Side-chain variants of a minibinder against aminoglycoside phosphotransferase

The target was aminoglycoside phosphotransferase, with the sequence: MRFPEINEHPRRGIVATSNRQQPPVPRTLTDLLSPEWLTQALGARFPDIRITGLTPGPVVSRISTNARFHIECDGGLPPGLSPDLCGKGYFTESGWSNRHAGTFEVLFYQRLAAQTGIRTLRNVYAEVEDGTGHGVVITEDVVAQGARFLDATSEYTPDLTADSLSQLATLHAATWGSPTVGAAEWLDSRLDFIRNVRGVKEIRGNFESEIGAGVPAEVRDAERLFDAYRALAERTSTAEPWSVVHGDAHVGNLYLDGDGRPSFLDWQLTQRGPWYLDVAYHIASALTVEDRRTTEKDLLRHYLEQLRIAGVDAPTWDEAWLGMRLGVLHGFYLWGITLKVAPAITTMLEHRLGTAVADHESYAAVGV

The starting binder had the sequence: SFLTTLTAKRFEAALALEMFLLSAGQDFEGEDAEEDLADAKYLDSIFEAYKSGKMSLREAAEKISAFLNR

In silico complex, binder last:
Amino acid sequence: MRFPEINEHPRRGIVATSNRQQPPVPRTLTDLLSPEWLTQALGARFPDIRITGLTPGPVVSRISTNARFHIECDGGLPPGLSPDLCGKGYFTESGWSNRHAGTFEVLFYQRLAAQTGIRTLRNVYAEVEDGTGHGVVITEDVVAQGARFLDATSEYTPDLTADSLSQLATLHAATWGSPTVGAAEWLDSRLDFIRNVRGVKEIRGNFESEIGAGVPAEVRDAERLFDAYRALAERTSTAEPWSVVHGDAHVGNLYLDGDGRPSFLDWQLTQRGPWYLDVAYHIASALTVEDRRTTEKDLLRHYLEQLRIAGVDAPTWDEAWLGMRLGVLHGFYLWGITLKVAPAITTMLEHRLGTAVADHESYAAVGV
Amino acid sequence: SFLTTLTAKRFEAALALEMFLLSAGQDFEGEDAEEDLADAKYLDSIFEAYKSGKMSLREAAEKISAFLNR
């Protein structure tokens, strides 16, 4: 249903056979950037592809390695395939030691991206190597298509927010109440794990520094935020109906495609949960405080209508507004525990998210 | 706690999340870069010992828990 086996069975000649003959997941960038390997790897989705040339482009290696490249195909490109591609993997010593950081994102691309229809990086290859957990994904190179990556300092309008909310509605509607999603252990809620990894110490450090200066005093309490997130984690761990959520849907995980349309990336926190973990967080992080205060109710109405258009029995207004008051706690916690990110970004998002928590009386809403 | 609900899949999820939080906190190079790499190598060594059968799931989870509380 939601998670077919990669080799479900050979029902169609060449395509099914191509899936069964997947080449090894590359361990090095040199292995990935091979016309022969790419022909075999992309053959699962493009059975007639024959890659005869490759031109390397820019490579950025930090924890992950992101390599842009251009392919040439004998007989021309398959319909719907861009010749400009980007490979992501963990190919340095530091990257290999941290390779598990990418596993859930690759599983999202492999198992969910196409099924949900959300606008995201279009992958042409997504595999996790058994035994090592090393995930490799190849997507279209959206930079070559004119994409612009965003962060908290980017201008992001309520109209753009309505479009990105339509995309979240698409994701949520496609997976709404799915029993297959409910049974998938790799989609278990992350909130309790997050709370056990970073908590009061990290939050207090941020709140007592310049990063926390813009957080309203009435909500700038590390122990209270920790307790609120525990209560949120308890509430959401059994909440129905669930869907697949992005899990980290802040403005910094957006790009504008070549047509200026908002699209999502960085699926590493994807999980089963209530819709408001994405929607409340998205709205509060993407907009200035002034724009959020002015437009957030209209934006929520838009999101609910998109769910209804997709056939979901959407929450009532009162249920949805409670969700908005609860969901901002997810974003505020994540940025409350964030370390070693540019201070200007963290400061801005703690201000936006903390102000939303204050405005929505979120601690009272979750009962702390 | 983490240890009281542990299964093999939950252990793998916890490891992936911990490594994600380490890498997400690693904005780039800094004075802590060598320490962060050493932490990542330590965690990976526990994962490898578990997958190879040299360490039980419970022992691996206890070592990760001890590391997180150091």

All structures were computer models, and every effect on binding was predicted from them rather than measured.

The first mutant carried A14F, in the binder's first helix, where alanine had made no steady contact with the target. The result was a large predicted gain. F14 lay against target F193, N196 and V197, probably covering a largely hydrophobic patch that a methyl group could not reach. Elsewhere, binder F2, E18 and L21 gained contacts while L15, D32 and A40 lost them. This mutant became the parent.

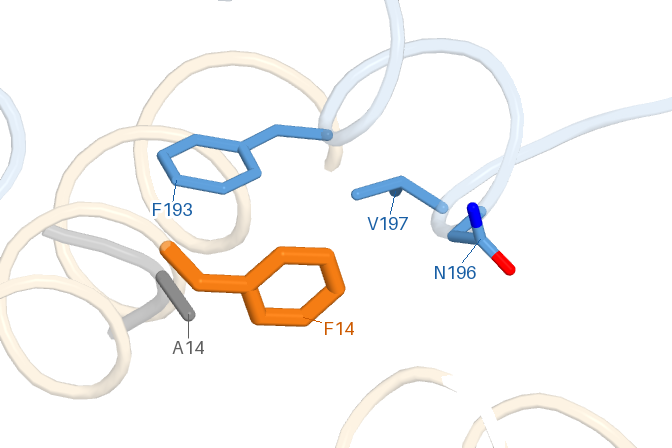
A14F beside target F193, N196 and V197, with the old side chain gray, the new one orange and target residues blue. Each close-up shows one of several predicted models, with close polar atoms joined by dashes; the discussion ignores those that don't recur across predictions.

In the second helix, D44N altered an aspartate that touched target S97 and formed a salt bridge with target R99. Predicted binding was essentially unchanged. Asparagine still met S97 and hydrogen-bonded to R99, suggesting that a neutral polar partner could serve the arginine. The parent was retained.

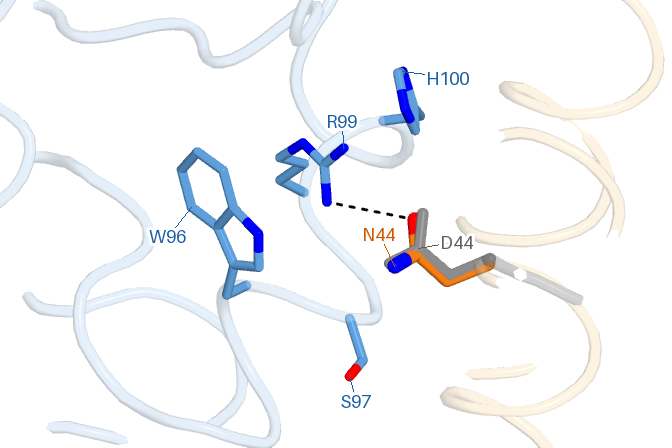
D44N near target S97 and R99.

The edit F2L replaced a loop phenylalanine that rested on target D192, F193 and N196. This mutant came out far behind in the prediction and was dropped. Leucine only grazed F193, and binder L21 and L22 lost contact with target I194 and V197, respectively. The broad ring may have helped to seat the whole first helix.

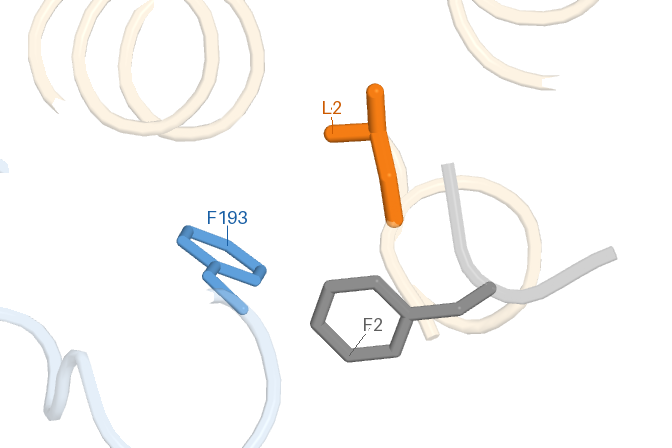
F2L beside target F193, with the old binder superimposed on the new pose.

The next mutant combined A13N and F28P. Binder A13, in the first helix, had touched target F104, and F28, in a loop, had touched target I63 and S94. Together the edits were predicted to improve binding, and both entered the parent. N13 stayed against F104 and added hydrogen bonds to target D188 and the backbone of target E185. P28 met target R62, while binder Q26 took up contact with I63. Better filling around position 13 or a stiffer loop could have contributed, but neither edit was tested alone.

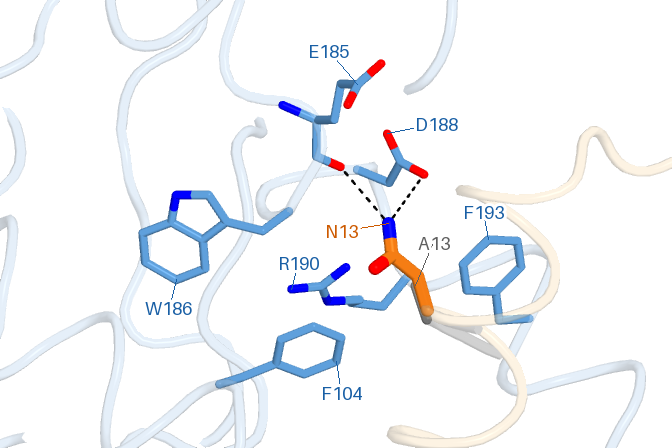
A13N among target F104, E185 and D188.

E18I exchanged a first-helix glutamate that lay against target V197. The mutant finished level with the parent in the prediction and was not adopted. Isoleucine scarcely reached V197, so its hydrophobicity probably buried little extra surface.

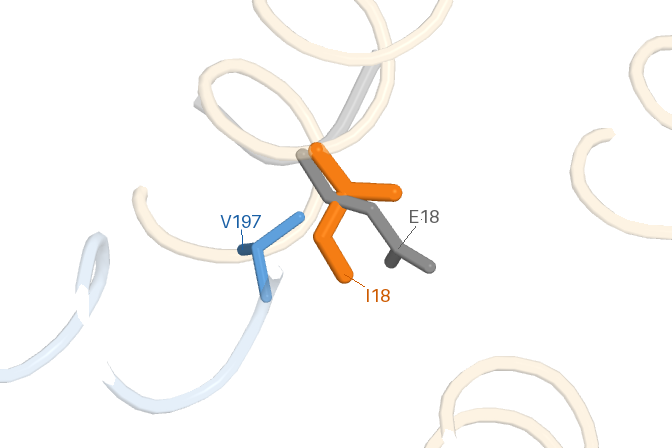
E18I next to target V197.

L17W and L21Y were then paired in the first helix. Binder L17 had contacted target F193 and I194, while L21 had contacted target I194 and V197 and made a backbone hydrogen bond to target R198. A large predicted loss followed, and both leucines were kept. W17 reached additionally to target V197 and L269, and Y21 met target V197, R198 and I337 without the hydrogen bond. Binder F2 lost target D192 and N196, and binder N13 lost its bond to target D188. The bulkier rings may have displaced the helix, although their separate effects were unresolved.

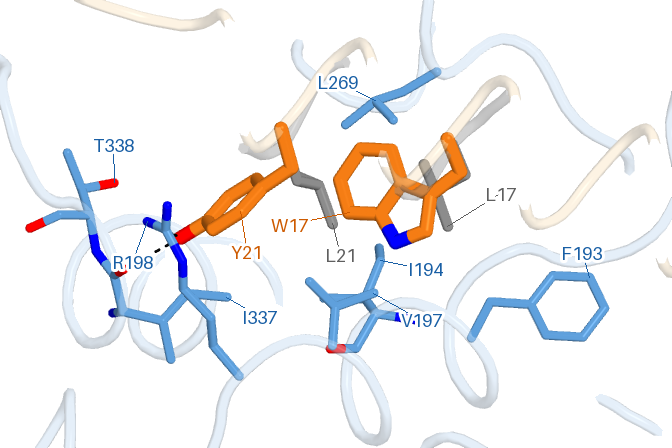
L17W and L21Y with target F193, I194, V197, R198, L269 and I337.

In the loop after the first helix, D27F replaced an aspartate that formed a salt bridge with target R62. This mutant was expected to be a weaker binder and was set aside. Phenylalanine leaned on R62, but that contact apparently did not make up for the charge pairing.

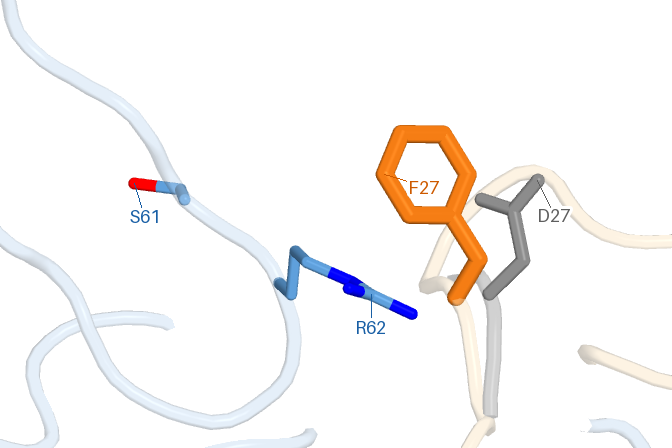
D27F beside target S61 and R62.

With E18M, the glutamate touching target V197 was varied again. The prediction hardly moved, and the parent stood. Methionine maintained that contact and binder L17 gained one with target R190, but a flexible nonpolar chain seemed to offer no more than glutamate did.

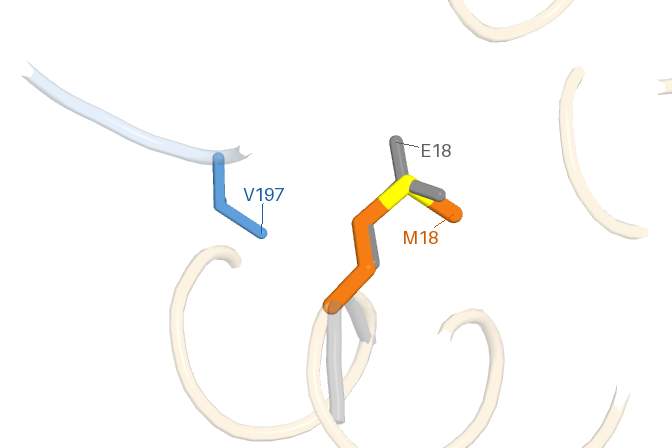
E18M next to target V197.

Another mutant joined L17V, at the leucine contacting target F193 and I194, with L37E, at a second-helix leucine contacting target E93 and S94. Neither a gain nor a loss was predicted, and the edits were not carried forward. V17 touched target R190, F193 and L269, while E37 placed a negative charge near that of E93. Both sites may have been tolerant, or opposing effects may have cancelled.

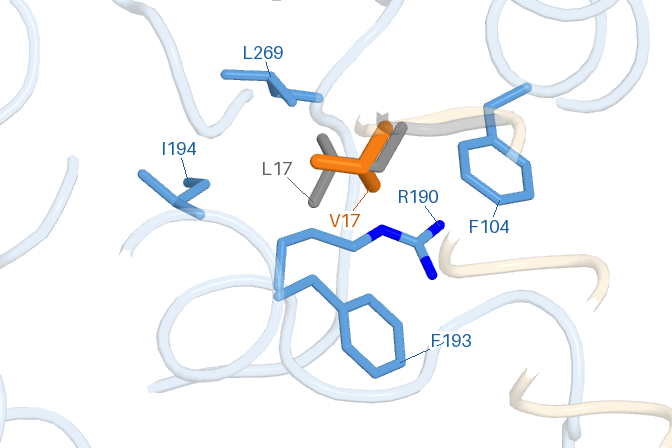
L17V among target R190, F193, I194 and L269.

A16S and F20Y changed the first helix where binder A16 met target H100 and F104, and binder F20 met target A101, Q268 and L269. The mutant was expected to bind about as well as the parent, which was kept. Serine retained F104 and hydrogen-bonded to the H100 backbone, while tyrosine preserved the ring's contacts. The new bond may only have repaid the cost of taking a hydroxyl out of water.

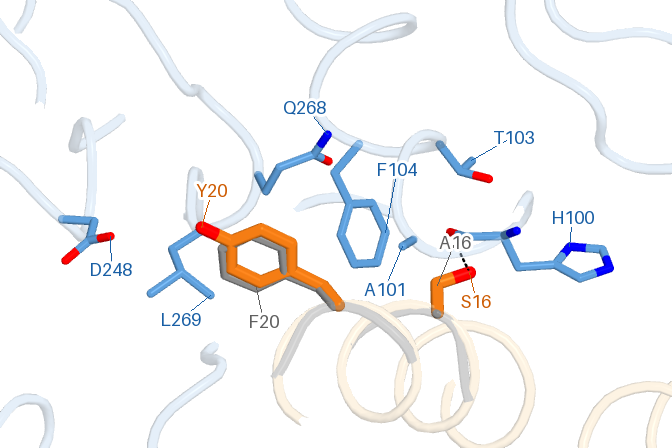
A16S and F20Y with target H100, A101, F104, Q268 and L269.

R10F was made together with F47S. In the first helix, binder R10 had formed a salt bridge with target D188 and touched target F193; in the second, F47 had rested on target H100. The pair was predicted to impair binding and was discarded. F10 retained F193 without the salt bridge, and S47 only brushed H100. Binder F2 lost target D192 and F193, binder N13 lost its bond to D188, and binder K51 sat near the like charge of target R99. Lost charge pairing, lost packing or both could have been responsible.

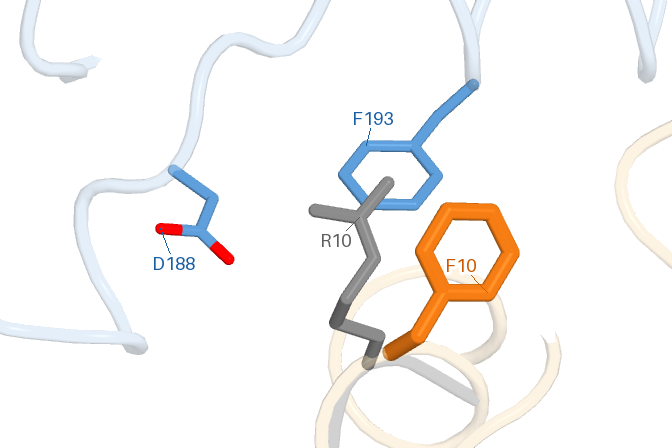
R10F beside target D188 and F193.

S23A trimmed a first-helix serine that touched target I63 and N98. Computed binding stayed much the same, so serine remained. Alanine kept only the I63 contact, implying that the hydroxyl contributed little.

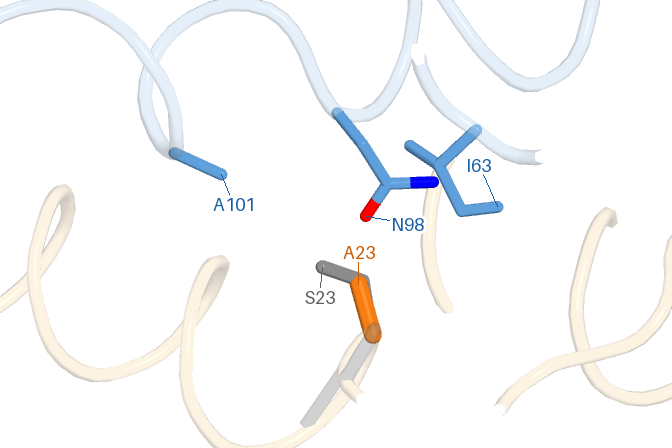
S23A near target I63 and N98.

N13L replaced the asparagine that touched target F104 and hydrogen-bonded to target E185 and D188. The prediction did not separate this mutant from the parent, and N13 stayed. Leucine fitted against target F104, D188, R190 and F193, so nonpolar packing could apparently stand in for the hydrogen bonds.

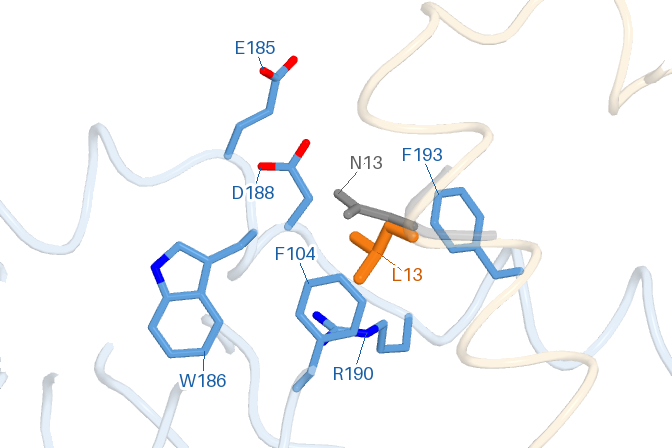
N13L among target F104, D188, R190 and F193.

In the second helix, D44S and F47M altered the residues that paired with target R99 and rested on target H100, respectively. They left predicted binding about where it was and were not retained. Serine touched target S97 and hydrogen-bonded to R99, and methionine lay against H100, so each probably preserved enough of its predecessor's role.

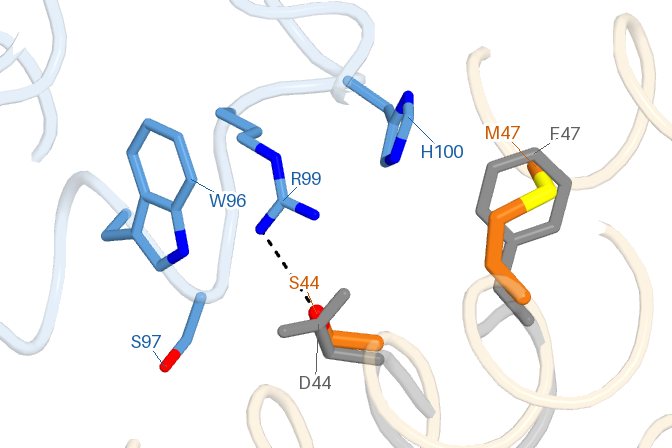
D44S and F47M with target S97, R99 and H100.

E18D shortened the glutamate lying against target V197. No appreciable change in binding was predicted, and the parent was kept. Aspartate also touched V197; taken with isoleucine and methionine, this suggested that neither charge nor length mattered much here.

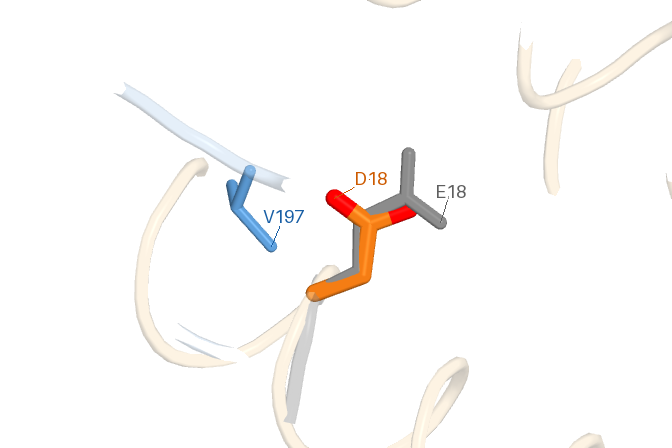
E18D next to target V197.

The best design overall carried A13N, A14F and F28P, and came out far ahead of the start in the prediction. Its sequence was: SFLTTLTAKRFENFLALEMFLLSAGQDPEGEDAEEDLADAKYLDSIFEAYKSGKMSLREAAEKISAFLNR

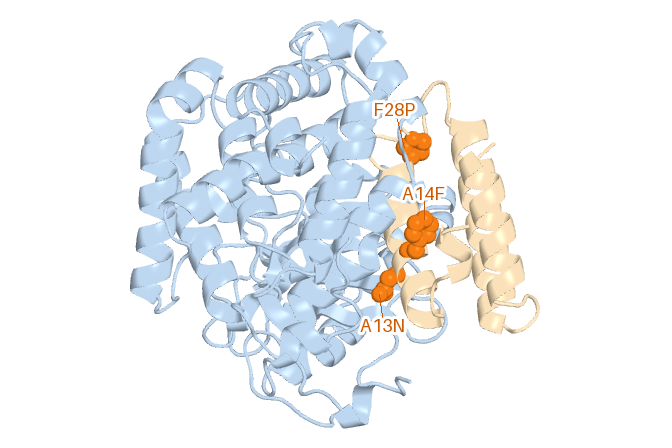
The final complex, with the target pale blue, the binder pale orange and side chains differing from the start as orange spheres.

Taken together, the predictions favored aromatic residues at binder positions 2 and 14, covering the target surface around F193, N196 and V197. Beside them, aliphatic residues of moderate size suited positions 17 and 21. An acidic residue was preferred at position 27, opposite target R62, and asparagine or leucine at 13 served comparably alongside proline at 28. Evidence from paired edits also supported arginine at 10, facing target D188, and a sizeable nonpolar residue at 47, against target H100. Binder positions 18 and 23 tolerated the replacements tried, and 44 accepted neutral hydrogen-bonding partners for target R99. The predictions disfavored exchanging the ring at 2 for leucine, placing large aromatics at both 17 and 21, trading the charge at 27 for a ring, and giving up the arginine at 10 together with the bulk at 47.